# Side-chain changes in a minibinder against a Cohaesibacter AsnC-family regulator

Target, an AsnC-family transcriptional regulator from Cohaesibacter (possibly one domain of it): MRRSLDDLDRKLIRLLQADARLSTSEIGRKLDVARSTVHERIERLKREGVIDGFTVLLNSDPMEALNRAIVFVEIDPKLQGPIVQKLEGYPEISSCFTVNGAFDLSLIVEMPQLEDLDVLLDEIGEIQGVVRTMTNIILAKKFDRRHTLINETAKKLFGSEPF

Starting binder, 84 residues: SRDPEDVVREIFEELQLDGLPEEDLRLLLEFARENRDQVSGFLNRPKAPASMKLFAFVVHIRRPAPGSAYKAAGLAAYEAVFGQ

This is the structural model for those sequences.
Amino acid sequence: MRRSLDDLDRKLIRLLQADARLSTSEIGRKLDVARSTVHERIERLKREGVIDGFTVLLNSDPMEALNRAIVFVEIDPKLQGPIVQKLEGYPEISSCFTVNGAFDLSLIVEMPQLEDLDVLLDEIGEIQGVVRTMTNIILAKKFDRRHTLINETAKKLFGSEPF
Amino acid sequence: SRDPEDVVREIFEELQLDGLPEEDLRLLLEFARENRDQVSGFLNRPKAPASMKLFAFVVHIRRPAPGSAYKAAGLAAYEAVFGQ
């Protein structure tokens, strides 16, 4: 996507990230723009796929019962690009990071059935340039603050109540 | 490689998903047909059992994309297989 967000788009997105229930009138007052401008911008951002939708944050995800693992991967560094491209084709791999240390990549993988992890690990190991893998099963999520910190930061930047 | 729509039909038969609403099944087949290039790679995995392919398919549908009805149909299929 070649179109960049302008300053109004960024402010609009931050307001909606903090409280998606804000009306176009409230956003217009906060940003000092016409209500119709806000509506047009939201519709454009939806159409371009910048805004994917609106949802609620749940304490638990319907897929919360997934088994999760961290898979460390040692690779031939000359083949990193092709390897990452192949890994991207596995939807059960939710994240892929380059890391320092004994391994080159760290993956977060998710599966409803732990026995299927063995199939995935075999497939990863068959990718040309993958030397070895080391897997740690995630036993429990003790906490996850990523979404909470983003929401609190947006709240502070755009004022308190009421958004 | 096999047509993704045919693979999805085999997944429905193997996992006995005939109890799902016909509209949900039709939407999942439509998604496979409309997105052949994106889904072919992970649906054509000969060592993966049908449940693993279904999970990969449902996760792919849930990523940001048009067609929220596909996401609901995918979640229904996921719950039928894994939600016990």

The site on the target combined a loop containing Asp61, Pro62, Met63 and Leu66, the Tyr90–Pro91–Glu92 loop, the stretch from Glu110 to Gln113, and a helix bearing Asp116, Val119, Leu120, Glu123 and Glu126. The starting binder met it mainly with its third helix, flanked by the preceding loop and parts of helices 2 and 4. All structures and effects on binding described here are a model's estimates, and none was measured.

Each candidate was compared with the parent sequence, meaning the best design up to that point. All changes were made in the binder.

## Leu75→Thr

Leu75→Thr left the ranking essentially unchanged. Leu75, in helix 4, had no consistent contact with the target, and the smaller, more polar threonine only grazed the target's Pro62. Binder Val58 also came to rest against target Met63, but neither contact brought a clear predicted benefit. The parent sequence kept its leucine.

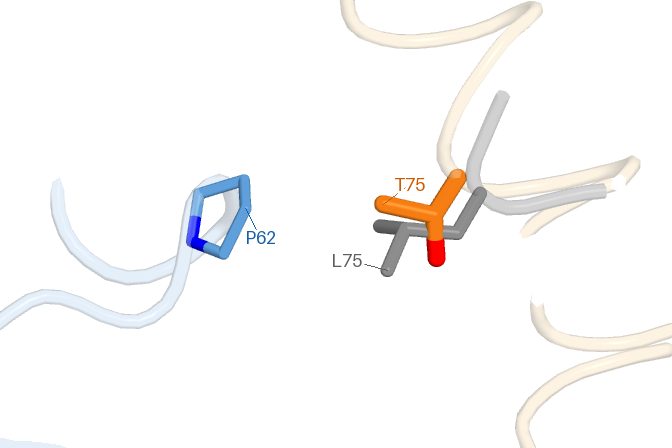
Leu75→Thr beside target Pro62, with the old side chain in gray, the new one in orange and target residues in blue. Only one of the repeated predictions is pictured each time, with dashes for its possible hydrogen bonds; the description keeps to bonds found in a majority of the models.

## Met52→Trp

With Met52→Trp, the candidate was a far poorer predicted binder. Met52, in helix 3, had lain against Asp116, Val119 and Leu120 on the target helix. The tryptophan candidate could not be placed reliably on the target, so its contacts were unknown. A rigid double ring may have been too bulky for a space that suited a slender, flexible chain. Methionine stayed.

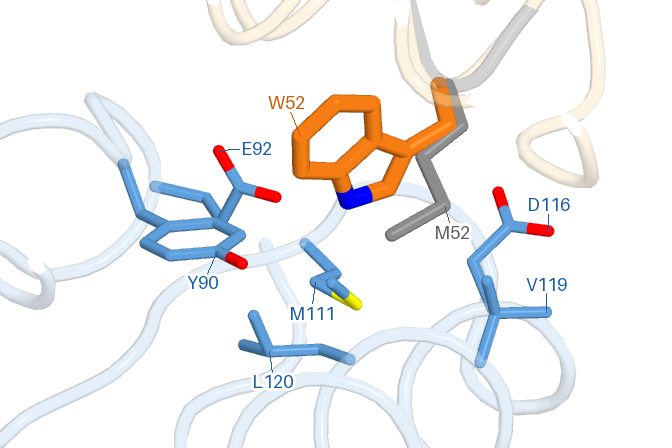
Met52→Trp, overlaid on the parent's pose, with target Tyr90, Glu92, Met111, Asp116, Val119 and Leu120.

## Arg45→Tyr and Ala56→Met

Together, Arg45→Tyr and Ala56→Met were predicted to impair binding severely. Arg45, in the loop before helix 3, had packed against target Tyr90 and formed salt bridges with Glu92 and Glu123, while Ala56 in helix 3 sat against target Pro91. No trustworthy pose emerged for the candidate. Tyrosine could not supply the positive charge, and methionine may have crowded the proline, but the two effects could not be separated. Both changes were dropped.

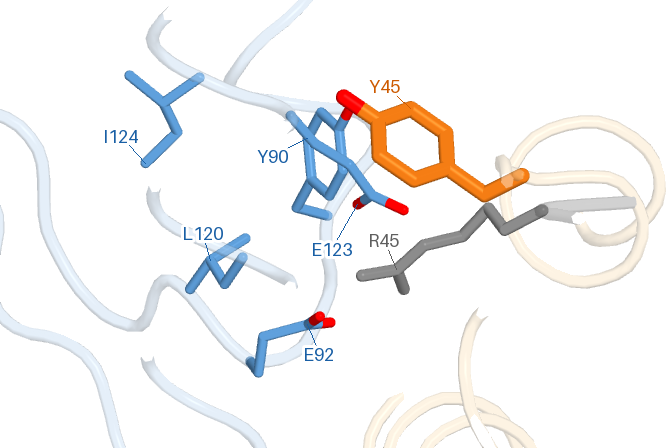
Arg45→Tyr, superposed on the parent's pose, with target Tyr90, Glu92, Leu120, Glu123 and Ile124.

## His60→Phe

The His60→Phe candidate ranked about level with the parent sequence. Histidine and phenylalanine both rested against target Pro91 from helix 3. Flat rings commonly pack well against proline, and the result suggested that histidine's polar nitrogens mattered little here. With nothing clearly gained, His60 remained.

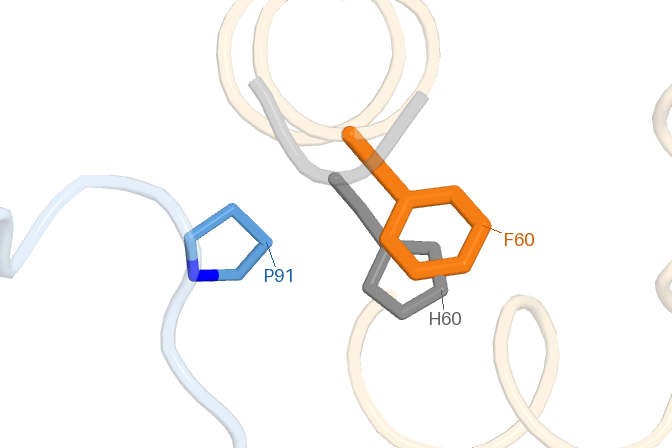
His60→Phe next to target Pro91.

## Met52→Val and Phe55→Leu

The pairing of Met52→Val with Phe55→Leu was computed to be strongly unfavorable. In the parent sequence, Met52 covered the target helix, while Phe55, a turn further along helix 3, lay among target Leu66, Glu92, Glu110, Met111 and Pro112. The candidate's position on the target was too uncertain to assign contacts. Both replacements were hydrophobic but smaller, so they may have left the center of the interface underfilled. Neither could be blamed individually, and neither was kept.

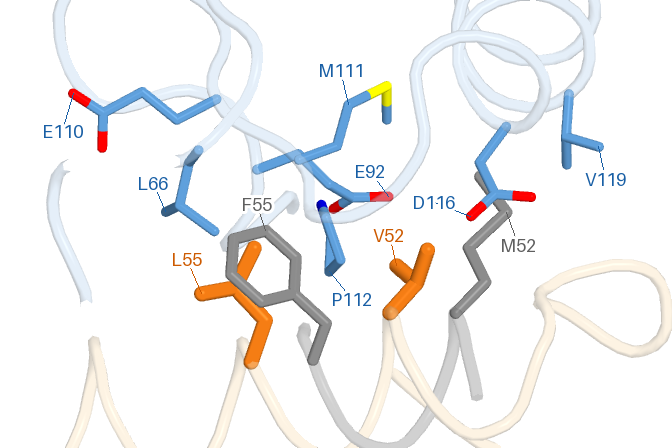
Met52→Val and Phe55→Leu among target Leu66, Glu92, Glu110, Met111, Pro112, Asp116 and Val119.

## Met52→Ile and Val59→Tyr

Combining Met52→Ile with Val59→Tyr gave a candidate that ranked worse. Met52 had contacted the target helix and Val59, also in helix 3, had touched target Pro91, but the model settled on no dependable arrangement for the new pair. Isoleucine branches near the backbone and lacks methionine's reach, whereas tyrosine needs much more room than valine. Either could have disturbed the fit. The parent sequence was retained.

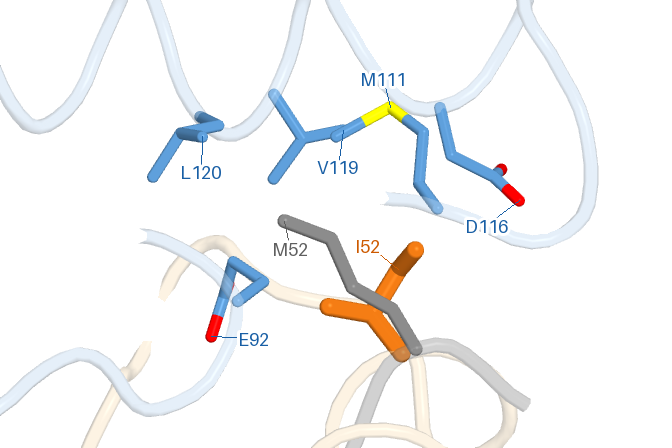
Met52→Ile with target Glu92, Met111, Asp116, Val119 and Leu120.

## Val59→Ala

Val59→Ala was predicted to improve binding. Alanine still touched target Pro91, and new contacts appeared elsewhere: binder Pro66 with target Asp52, Leu75 with target Pro62, and Tyr78 with target Pro112. The smaller side chain may have let the binder settle more closely, and alanine also favors a helix more than valine does. This candidate became the parent sequence.

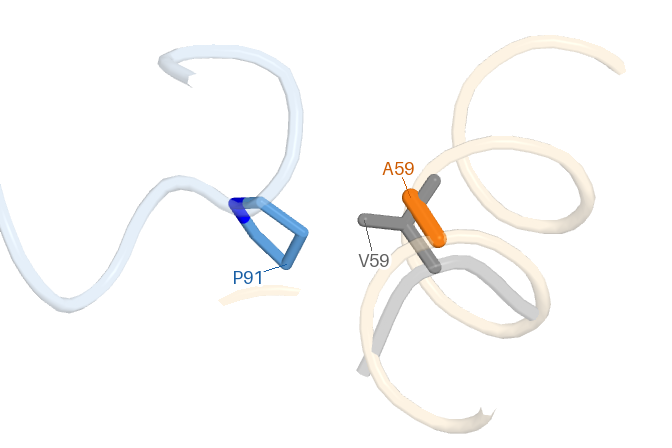
Val59→Ala beside target Pro91.

## Leu15→Ala and Lys71→Glu

The candidate carrying Leu15→Ala and Lys71→Glu was a much better predicted binder. Neither position, in helices 1 and 4 respectively, held a lasting contact with the target before or after. The contacts of binder Ala59 with target Pro91 and of binder Pro66 with target Asp52 actually disappeared, so the interface did not explain the gain. An effect on the binder's own fold or charge distribution was possible, though it could not be assigned to either change. Both were carried forward.

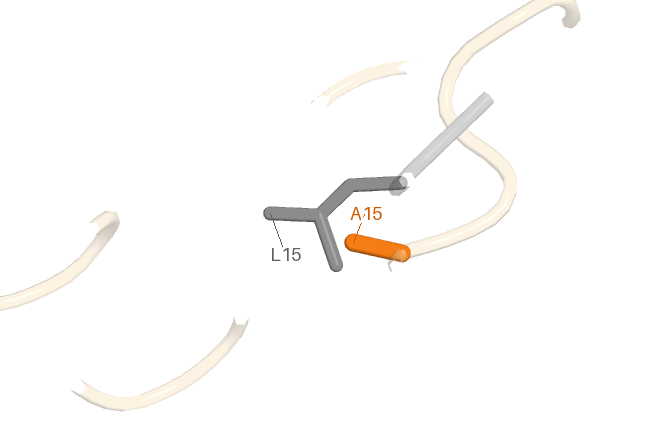
Leu15→Ala, with no target residue near enough to be shown.

## Asp24→Asn

Asp24→Asn made no appreciable difference to the ranking. It removed a negative charge from helix 2, at a position where neither side chain engaged the target. The hydrogen bond from binder Ser51 to target Gln113 was lost, which suggested that the prediction depended little on it. Asp24 was left in place.

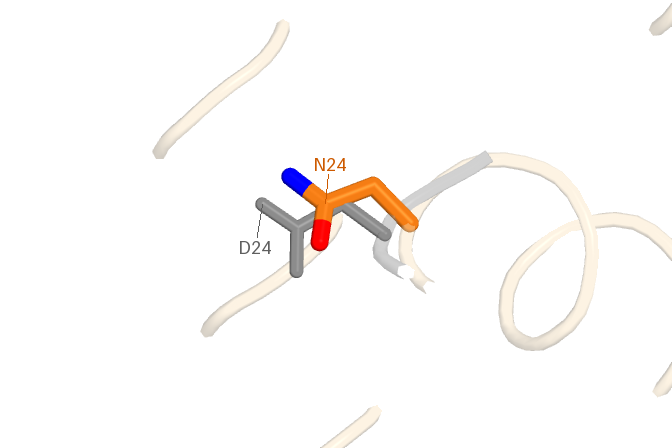
Asp24→Asn, with no target residue close enough to draw.

## Val58→Ile

After Val58→Ile, the candidate ranked far worse. In the current parent sequence, Val58 of helix 3 packed against target Met63, and isoleucine failed to maintain that contact despite its extra carbon. Binder Ala59 regained target Pro91, but the contacts of Arg45 with target Glu123, Ser51 with target Gln113, and Leu75 with target Pro62 were lost. Such scattered losses suggested that a little added bulk had shifted a tight fit. Valine was retained.

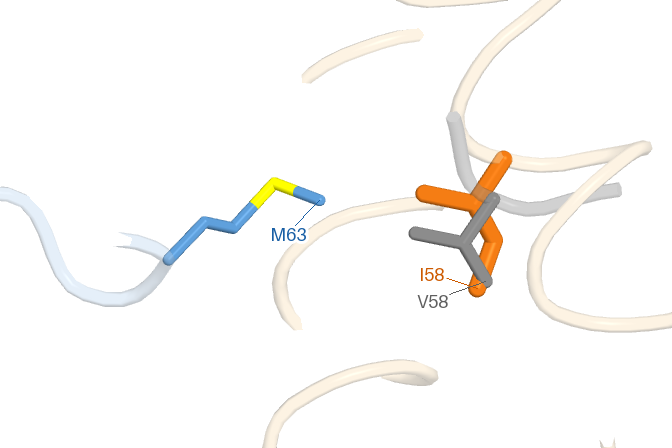
Val58→Ile next to target Met63.

## Pro64→Lys

Pro64→Lys was computed to be favorable. Neither residue, at the end of helix 3, made a persistent contact with the target, and the only contact difference was that binder Arg45 stopped packing against target Glu123. The contacts therefore offered no explanation. Lysine may have relaxed the backbone at the helix end or added positive charge near an acidic surface. The change joined the parent sequence.

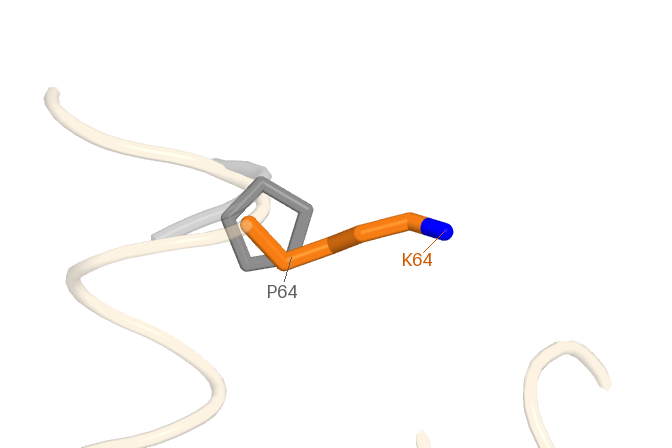
Pro64→Lys, with no target residue within drawing distance.

## Phe42→Gln and Arg62→Leu

Phe42→Gln with Arg62→Leu proved greatly inferior by the score. Gln42, in helix 2, still touched target Pro91, although without an aromatic face. Leu62, in helix 3, kept arginine's contact with target Met63 but could not form its salt bridge to target Asp61.

Binder Phe55 and Val58 also lost target Met63, and Leu75 lost target Pro62, while Ala59 regained target Pro91. The salt bridge may have anchored this edge of the interface, but the loss of the ring could also have contributed. The pair was discarded.

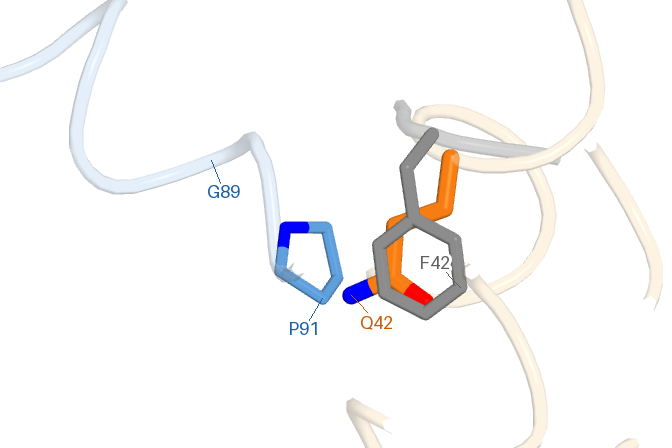
Phe42→Gln near target Gly89 and Pro91.

## Val58→Asp

Val58→Asp was predicted to impair binding sharply. Aspartate gave up valine's contact with target Met63. Binder Phe55 and Arg62 lost that methionine too, and the salt bridge from Arg62 to target Asp61 broke. A carboxylate was probably ill suited to this nonpolar patch. Taken with the isoleucine result, this implied that position 58 was selective for both size and hydrophobicity, and Val58 stayed.

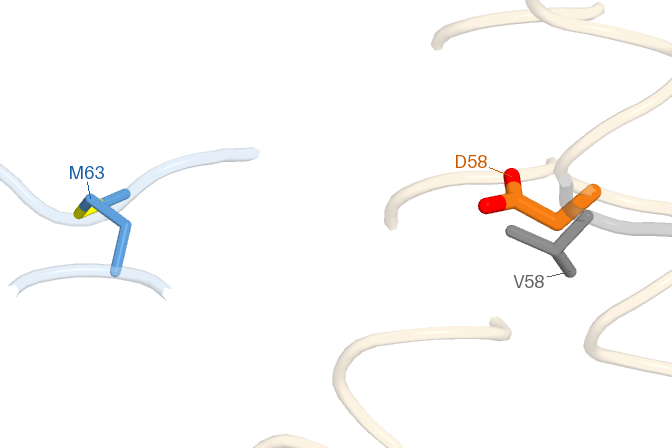
Val58→Asp beside target Met63.

## Arg62→Trp and Tyr78→Ile

A far poorer predicted binder resulted from Arg62→Trp and Tyr78→Ile. Arg62 had paired with target Asp61 and leaned on Met63, while Tyr78 in helix 4 had spanned target Met63 and Pro112. Neither replacement stayed in contact with the target. Binder Val58 also parted from target Met63, and Leu75 from target Pro62. The missing charge, the shorter reach of isoleucine, or both may have loosened this side of the interface. Neither change was adopted.

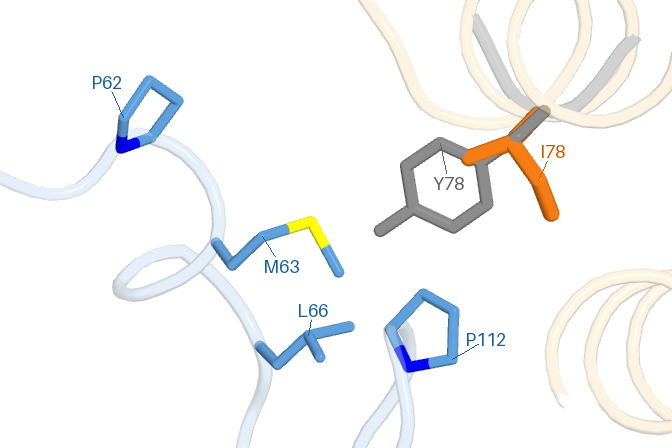
Tyr78→Ile with target Pro62, Met63, Leu66 and Pro112.

## Met52→Asn

The Met52→Asn candidate was inferior by the score. Asparagine touched target Asp116 and hydrogen-bonded to its backbone, but no longer reached Val119 or Leu120. New contacts formed between binder Arg45 and target Glu123, Pro49 and target Val119, and Tyr78 and target Leu66. These gains apparently did not make up for methionine's hydrophobic packing, and the parent sequence stood.

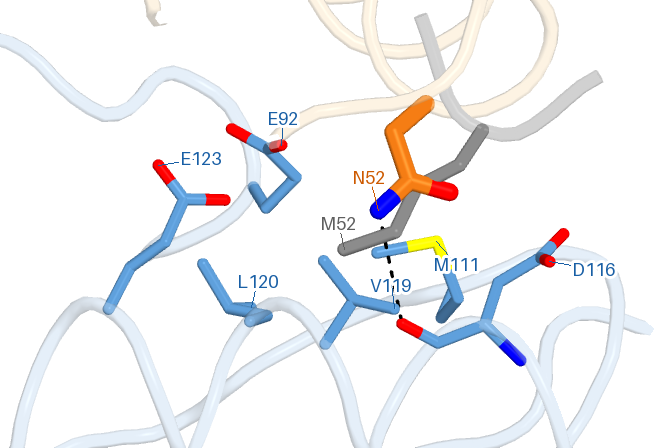
Met52→Asn with target Glu92, Met111, Asp116, Val119, Leu120 and Glu123.

## Final design and what the target wants

The best design overall was the Pro64→Lys candidate, which also carried Val59→Ala, Leu15→Ala and Lys71→Glu. It ranked far better than the starting binder, and its interface was predicted with confidence.

Final sequence: SRDPEDVVREIFEEAQLDGLPEEDLRLLLEFARENRDQVSGFLNRPKAPASMKLFAFVAHIRRKAPGSAYEAAGLAAYEAVFGQ

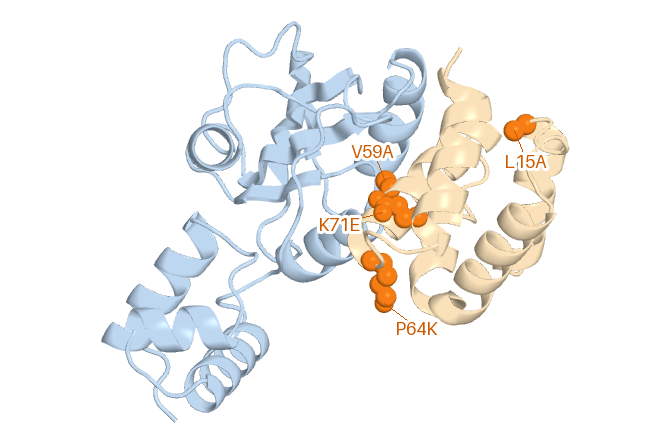
The whole final complex, with the target in pale blue, the binder in pale orange and side chains that differ from the start as orange spheres.

The predictions favored a hydrophobic center on binder helix 3. Position 52 suited a long, flexible, nonpolar chain reaching target Val119 and Leu120, and every candidate without methionine there ranked worse. Position 58 suited a compact valine against target Met63. Aromatic Phe55 and Tyr78 spanned target Met63 and Pro112, with Phe82 alongside, although the changes at 55 and 78 were tested only in pairs and Phe82 was never varied.

Around target Pro91, the predictions favored alanine over valine at binder position 59 and accepted either ring tried at 60, with Phe42 and Ala56 completing the packing. At the acidic rim, the best design held positive side chains: Arg45 against target Glu92 and Glu123, Lys47 against Glu126, and Arg62 against Asp61. Candidates lacking either of these arginines ranked far worse, though always with a second change present. Gains also came from positions away from the contact surface, for reasons the contacts did not reveal.

On these predictions, a binder should avoid bulky or short polar residues at 52, added bulk or negative charge at 58, and probably the loss of the central aromatic rings or the salt bridges around them.